Student: The target is a short-chain dehydrogenase from Gammaproteobacteria.

Target sequence: MRSQGRHYLITGASSGIGEALARELAAQGYDLALAARNLDRLEALARELADQFGNRVAALPLDVTDPAACQDTVSLAAHTLGSLDGVIANAGIALAGKAGGGHFERIQRTLDTNLTGAIACLDAATALFRQQGHGHLVAIASVAGKRGLPYAAAYSASKAGLIAYMESLQAELLGKGIDTTLILPGFIDTPLNRDMGKRPFLIDVERGAALIAKHVTKRSRSAYVPAWPWAILGRLLPHLPTFLIAKT

Starting minibinder: LHFDSIEEAYEVFSAIYDDLEERLEDKGDEEKLERLYEIFGAVFEDLRNGNSDSPLVEKALEFILEVIEQ

In silico complex, binder last:
């Protein structure tokens, strides 16, 4: 059955979790605005999904590191779809490297994309949803945001900041008709992490997207993906001694 | 393991207990379910008595990892 009033914007939609989530939600009857830097891939994906499912699917170019563009894109998504019910802040990068290794530009790009860029999209969406009196804010964070990991300091910091930001929104927006969903993935097989040496409890992107889509549709407050075993491990990570973390 | 308070430790172990119980019930693993009840029951009793540094917390961690690894 095609969803009426399920109009969602997805950032980072041209690859990885974002693309798989777009496919899953379109199959469930969502109308989608797909945002990412790679317009050619987005347009191809939007055509494919519209042809296959008959939904409204639009491609919008967006670099989330431009806050004005984030605001413009949220507005354009609402206009293009006729209304906007949700935003999935998924755009992100992972640039591994040792701390103090001489590549501050990678650190800055990680924070600008994963933290400031995600916040820019969420803030613009929050402003719209406050005016509407309804909406759904979804953030794709990480279990790496629950405990900083070696060689991923900037990534971990960006995801920890995003977790804290979403916790603040959840408290502030309670009872205001605006729902929030915090997704905490473990390792999902995407180009973002294929160069990593260890990816414990790895699941394929189609399974990951199906799980995330279920939580988006339910409007869960938060969820580890997959829940087994990340619901347990994610709760333990902040309490583990540093020497165990150092061995990962 | 380090916790800022007994209340925090109790919340963490309670959430883990619920997830382990569901998993072990789904698998029908009666032997590990009995061990879950015994190990975590002792942990909760120690926490109720104000002891978050108990050797029983280490035993619970070993059991958690054993279940996760199977």
């Amino acid at each position: 059955m095609r969803s009426q009033g399920r109009h969602y914007l997805i950032t980072g939609a041209s690859s990885g979790i974002g693309e798989a989530l777009a496919r899953e939600l379109a199959a469930q009857g969502y109308d989608l605005a797909l945002a990412a830097r790679n317009l050619d891939r987005l347009e191809a994906l939007a055509r494919e999904l519209a042809d296959q499912f008959g939904n409204r699917v639009a491609a919008l170019p967006l670099d989330v590191t431009d806050p004005a563009a984030c605001q413009d894109t949220v507005s354009l998504a609402a206009h293009t779809l006729g209304s906007l019910d949700g935003v999935i802040a998924n755009a992100g990068i992972a640039l591994a490297g040792k701390a103090g290794g001489g590549h501050f530009e990678r650190i800055q790009r990680t924070l600008d994309t994963n933290l400031t860029g995600a916040i820019a999209c969420l803030d613009a969406a929050t402003a719209l949803f406050r005016q509407q009196g309804h909406g759904h804010l979804v953030a794709i964070a990480s279990v790496a945001g629950k405990r900083g990991l070696p060689y991923a300091a900037a990534y971990s910091a960006s995801k920890a900041g995003l977790i804290a930001y979403m916790e603040s929104l959840q408290a502030e927006l309670l009872g205001k008709g605006i729902d929030t969903t915090l997704i905490l993935p473990g390792f999902i097989d995407t180009p973002l992490n294929r160069d990593m040496g260890k990816r414990p409890f790895l699941i394929d992107v189609e399974r990951g997207a199906a799980l995330i889509a279920k939580h988006v549709t339910k409007r869960s407050r938060s969820a580890y993906v997959p829940a087994w075993p990340w619901a347990i491990l994610g709760r333990l990570l902040p309490h583990l001694p540093t020497f165990l973390i150092a061995k990962t | 393991l380090h916790f800022d308070s007994i209340e925090e430790a109790y919340e963490v172990f309670s959430a883990i207990y619920d997830d382990l119980e569901e998993r072990l019930e789904d698998k029908g693993d009666e032997e590990k379910l009995e061990r879950l009840y015994e190990i975590f029951g002792a942990v909760f009793e120690d926490l109720r008595n104000g002891n978050s540094d108990s050797p029983l917390v280490e035993k619970a961690l070993e059991f958690i990892l054993e279940v996760i690894e199977q």

Tutor: All structures and binding outcomes here are computational predictions, and none comes from an assay.

Student: Does the binder variant with R23M, V67W and I68Y retain, exceed or fall short of the starting design's predicted binding?

Tutor: It falls short, so the starting design remains our template. Originally, all three binder residues lie against target W228, and I68 also reaches target F201, P229, I232 and L233. The variant has no reliable pose. Two bulky rings may crowd this patch, but no single change can be blamed.

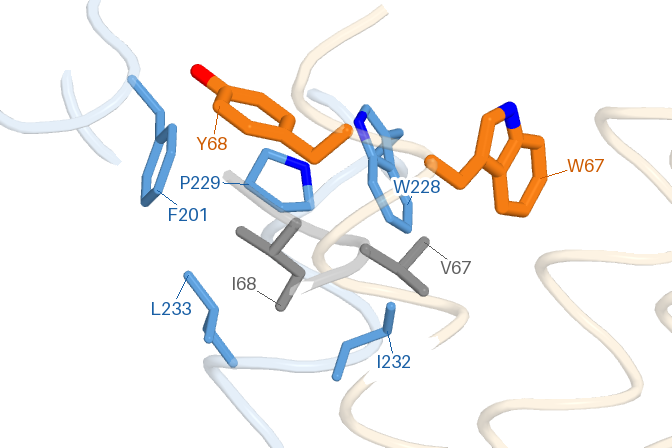
Binder changes I68Y and V67W near target F201, W228, P229, I232 and L233, with old side chains gray, new ones orange and target residues blue. Throughout, dashed lines are the polar contacts of just the one model drawn; the text goes by what most predictions agree on, which may be fewer bonds.

Student: Can L1Q be regarded as beneficial for engaging the target?

Tutor: No, it is predicted to be detrimental. Binder L1, in the opening loop, rests on target H239 and L240, while the glutamine version cannot be placed with confidence. A polar amide probably replaces that greasy contact poorly.

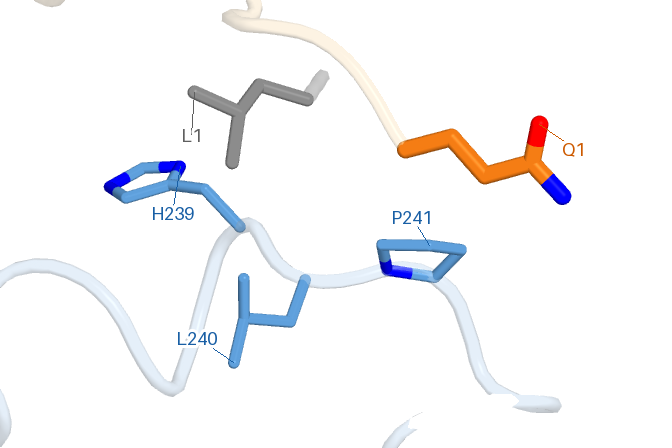
L1Q near target H239, L240 and P241, with the variant laid onto the earlier pose.

Student: Does binding get worse or better with H2Q and R23I?

Tutor: Worse, the predictions suggest. Binder position 2 keeps its hydrogen bonds to target H239, as it can because they use its backbone. I23, in helix 1, still meets target W228, and binder V12 gains contact with H239. These contacts don't explain the decline.

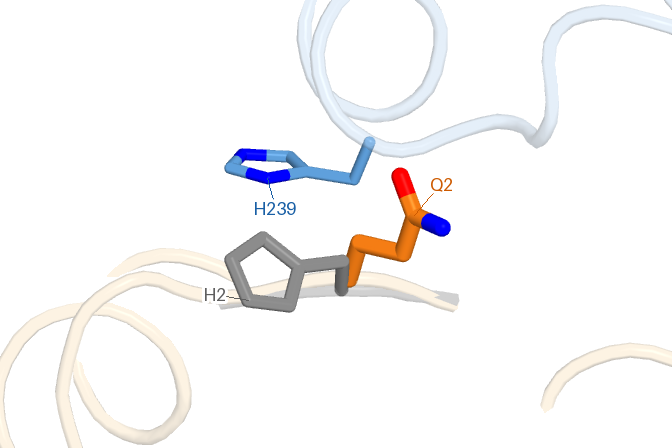
H2Q beside target H239.

Student: How would binding shift if the binder took on E69F?

Tutor: It is predicted to strengthen. Binder E69, near the end of helix 3, has no stable contact, whereas F69 packs against target F201. Pairing two aromatic rings likely extends the hydrophobic interface. This variant becomes the template.

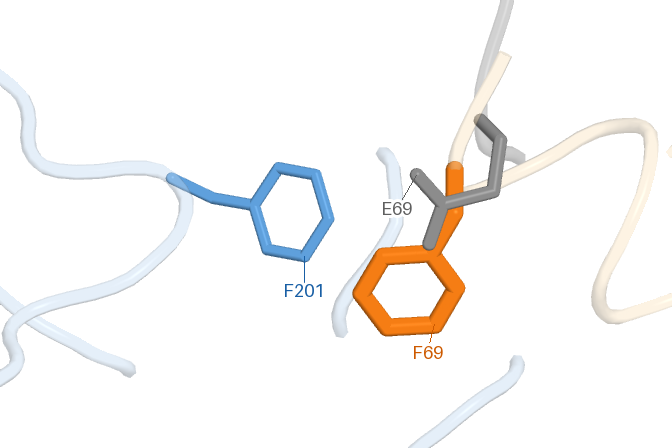
E69F beside target F201.

Student: What is the expected effect of E8Q on binding?

Tutor: Essentially none is expected. Glutamate and glutamine at this helix 1 position both lean on target H239, so the charge seems dispensable. The template keeps E8.

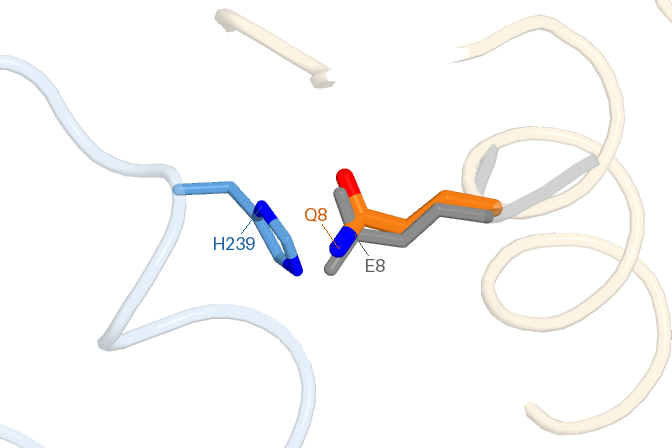
E8Q beside target H239.

Student: I need a binder at least as good as the template. Does I68L clear that bar?

Tutor: No, it is predicted to fall far short. Leucine keeps the contacts with target W228, P229, I232 and L233 but loses F201. The two side chains are equally large and branch at different carbons, so shape probably matters here as well as hydrophobicity.

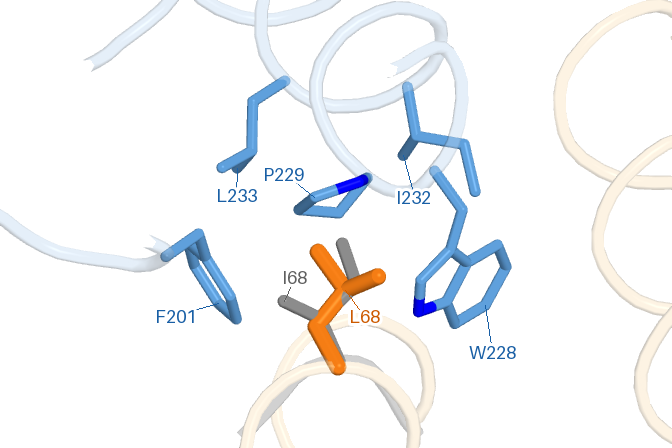
I68L among target F201, W228, P229, I232 and L233.

Student: Does the variant with E8A and R23G retain, exceed or fall short of the template's binding?

Tutor: It falls short in the predictions. A8 loses its hold on target H239, G23 only grazes target W228, and binder I68 loses W228 too. Shortening both side chains plausibly removes useful packing, and glycine can also loosen a helix.

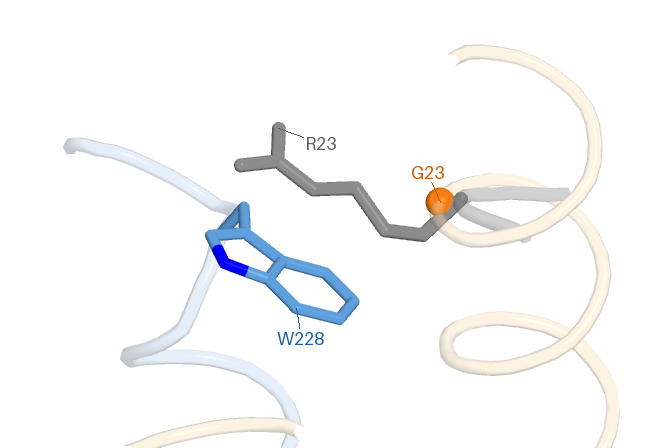
R23G beside target W228.

Student: Can L1M with S54Q be regarded as beneficial?

Tutor: Yes, the pair is predicted to help, and both enter the template. Where L1 rested on target H239 and L240, M1 brushes L236, H239 and P241. Position 54, in helix 3, has no steady contact before or after. Binder V12 now meets target H239, and binder L61 meets target L236. The binder may settle more snugly, though neither change can be credited alone.

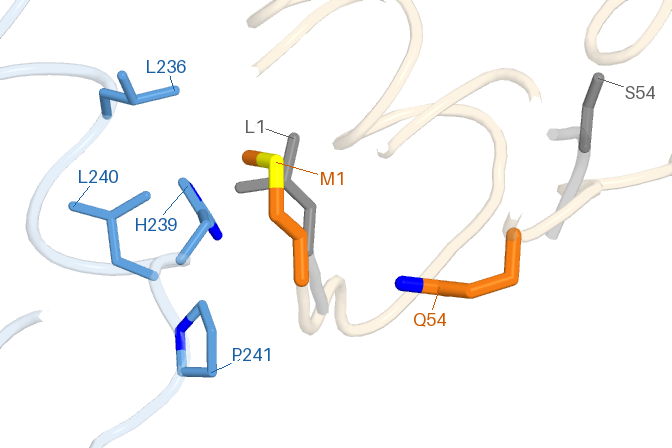
L1M and S54Q, shown with target L236, H239, L240 and P241.

Student: Does binding get worse or better with M1Y, D19Q and R23L?

Tutor: Much worse, most likely, and no trustworthy pose emerges. Besides altering M1's light contacts and R23's contact with target W228, the variant neutralizes binder D19, which lies against target I232 and forms a salt bridge with target R235. Glutamine cannot supply that charge, which may be part of the cost.

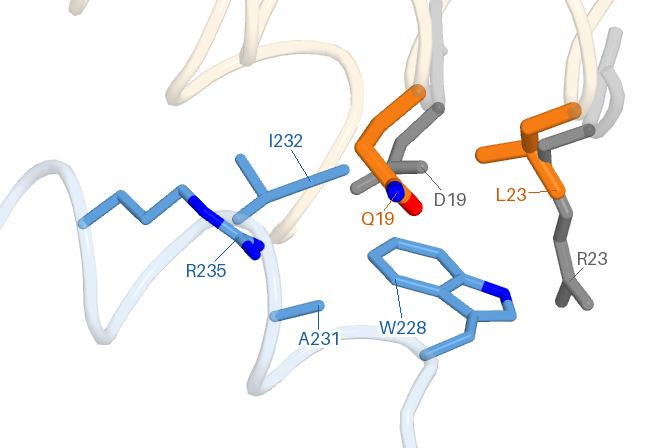
D19Q and R23L near target W228, A231, I232 and R235.

Student: How would binding shift with M1Q, F3A and D19E?

Tutor: It would likely weaken sharply. There is no dependable pose to inspect, but F3A removes a ring that sits on target H239, and M1Q makes a nearby contact polar. E19 keeps the charge that pairs with target R235, with a longer reach. Its own effect cannot be separated from the loop changes.

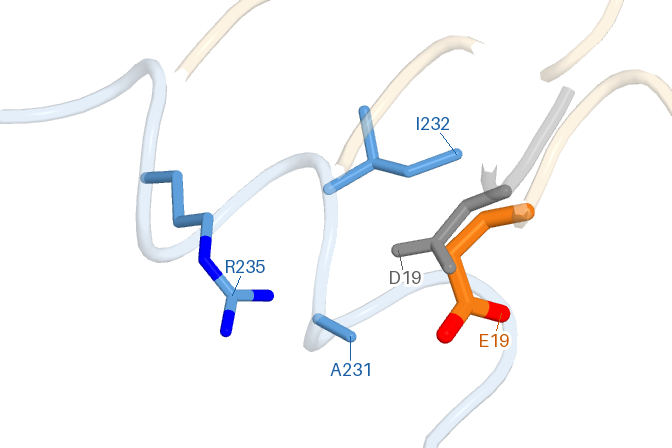
D19E near target A231, I232 and R235.

Student: What is the expected effect of E8D, R23Y and I64F?

Tutor: They are expected to diminish binding greatly. In the template, E8 touches target H239, R23 touches W228, and I64, in helix 3, touches L236. The variant's placement is uncertain. The shorter acid might lose reach, or either ring might fit badly.

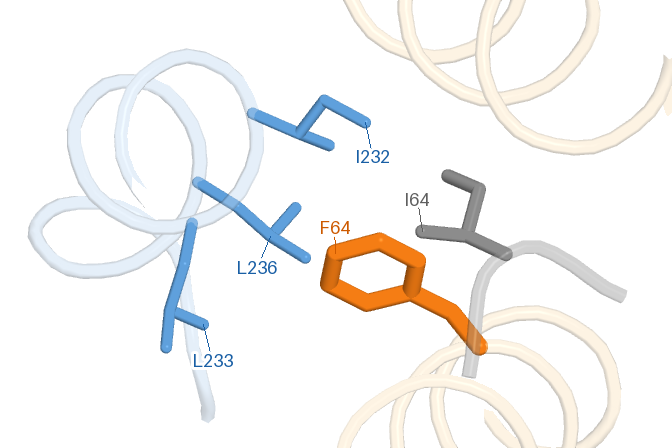
I64F near target I232, L233 and L236.

Student: Does I16Q at least match the template?

Tutor: No, its predicted binding is far weaker. Binder I16, in helix 1, nestles against target I232 and L236, and with glutamine no convincing pose appears. Burying an amide against those hydrocarbons would probably leave its hydrogen bonds unsatisfied.

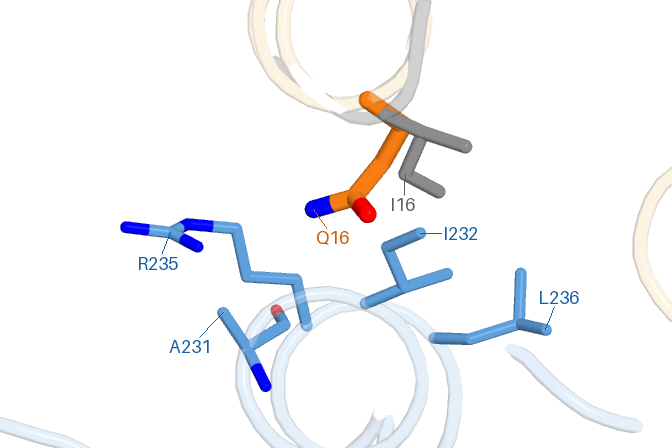
I16Q near target A231, I232, R235 and L236, with the variant laid onto the earlier pose.

Student: Does the variant with A15G, R23E and V67F retain, exceed or fall short of the template's binding?

Tutor: It is predicted to fall far short. Binder A15 packs against target R235, which G15 scarcely reaches, although binder I16 picks up that contact. E23 and F67 both still meet target W228. Glycine may weaken helix 1, but the contacts don't account for so large a drop.

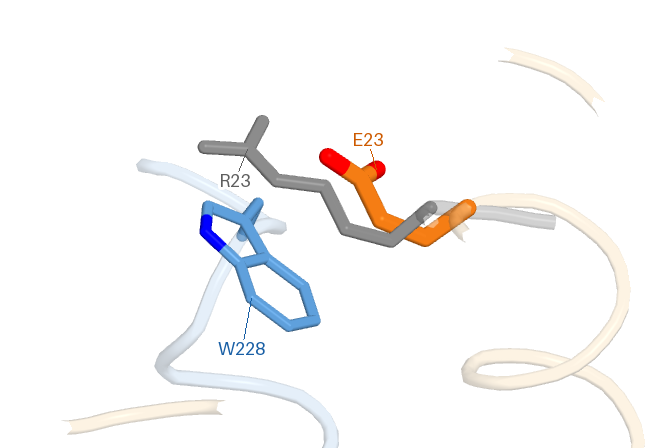
R23E beside target W228.

Student: Can E11D, Y17F and R23H together be regarded as beneficial?

Tutor: Yes, they are predicted to be beneficial, and all three join the template. Binder positions 11 and 17, in helix 1, have no lasting target contact before or after. H23 lies against target W228, as arginine did. Its ring may suit the tryptophan, or the other changes may steady the binder's fold, but the contacts don't settle which.

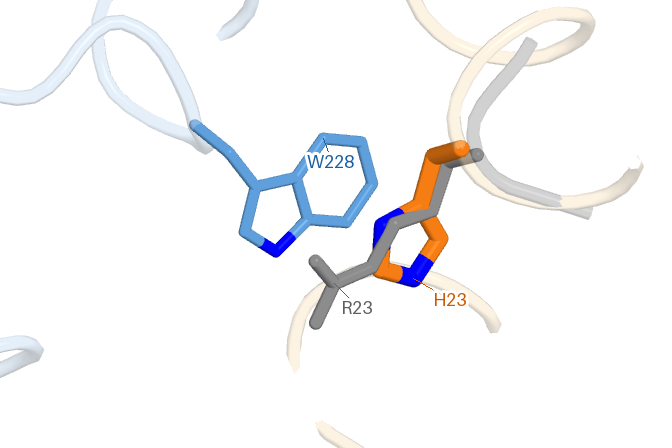
R23H beside target W228.

Student: Does binding get worse or better with E62A?

Tutor: Most likely neither. Neither glutamate nor alanine at this helix 3 position engages the target steadily, which fits the indifferent prediction. The template keeps E62.

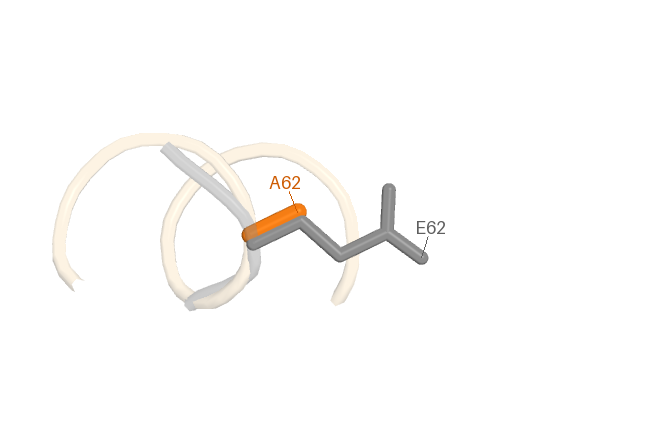
E62A, with no target residue close enough to be drawn.

Student: Which design comes out best overall?

Tutor: The template carrying L1M, E11D, Y17F, R23H, S54Q and E69F. Its predicted binding is far better than the starting design's, and its interface is modelled with confidence.

Final sequence: MHFDSIEEAYDVFSAIFDDLEEHLEDKGDEEKLERLYEIFGAVFEDLRNGNSDQPLVEKALEFILEVIFQ

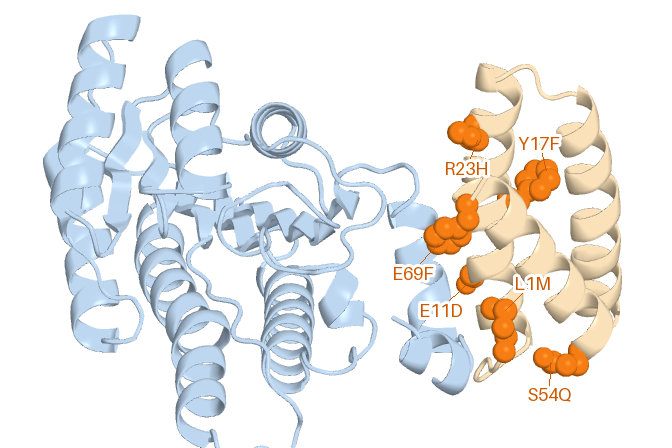
The whole final complex, with the target pale blue, the binder pale orange and side chains that differ from the start as orange spheres.

Student: What does this target want from a binder?

Tutor: The predictions favor a closely fitted hydrophobic face. The clearest evidence supports binder I16 against target I232 and L236, binder I68 among target F201, W228, P229, I232 and L233, and an aromatic F69 against target F201.

Other positions are less directly tested. Binder L20, H23 and V67 surround target W228, hydrophobic L61 and I64 cover target L236, and small A15 and acidic D19 meet target R235. Target H239 takes backbone hydrogen bonds from binder position 2 and packing from M1, F3, V12 and E8, where glutamine also serves.

The predictions argue against polar glutamine at binder positions 1 and 16, and against even the conservative leucine at 68. Aromatic rings at 64 or 67, glycine at 15 or 23, and replacements for D19 also warrant caution, though they fared poorly only in combination with other changes.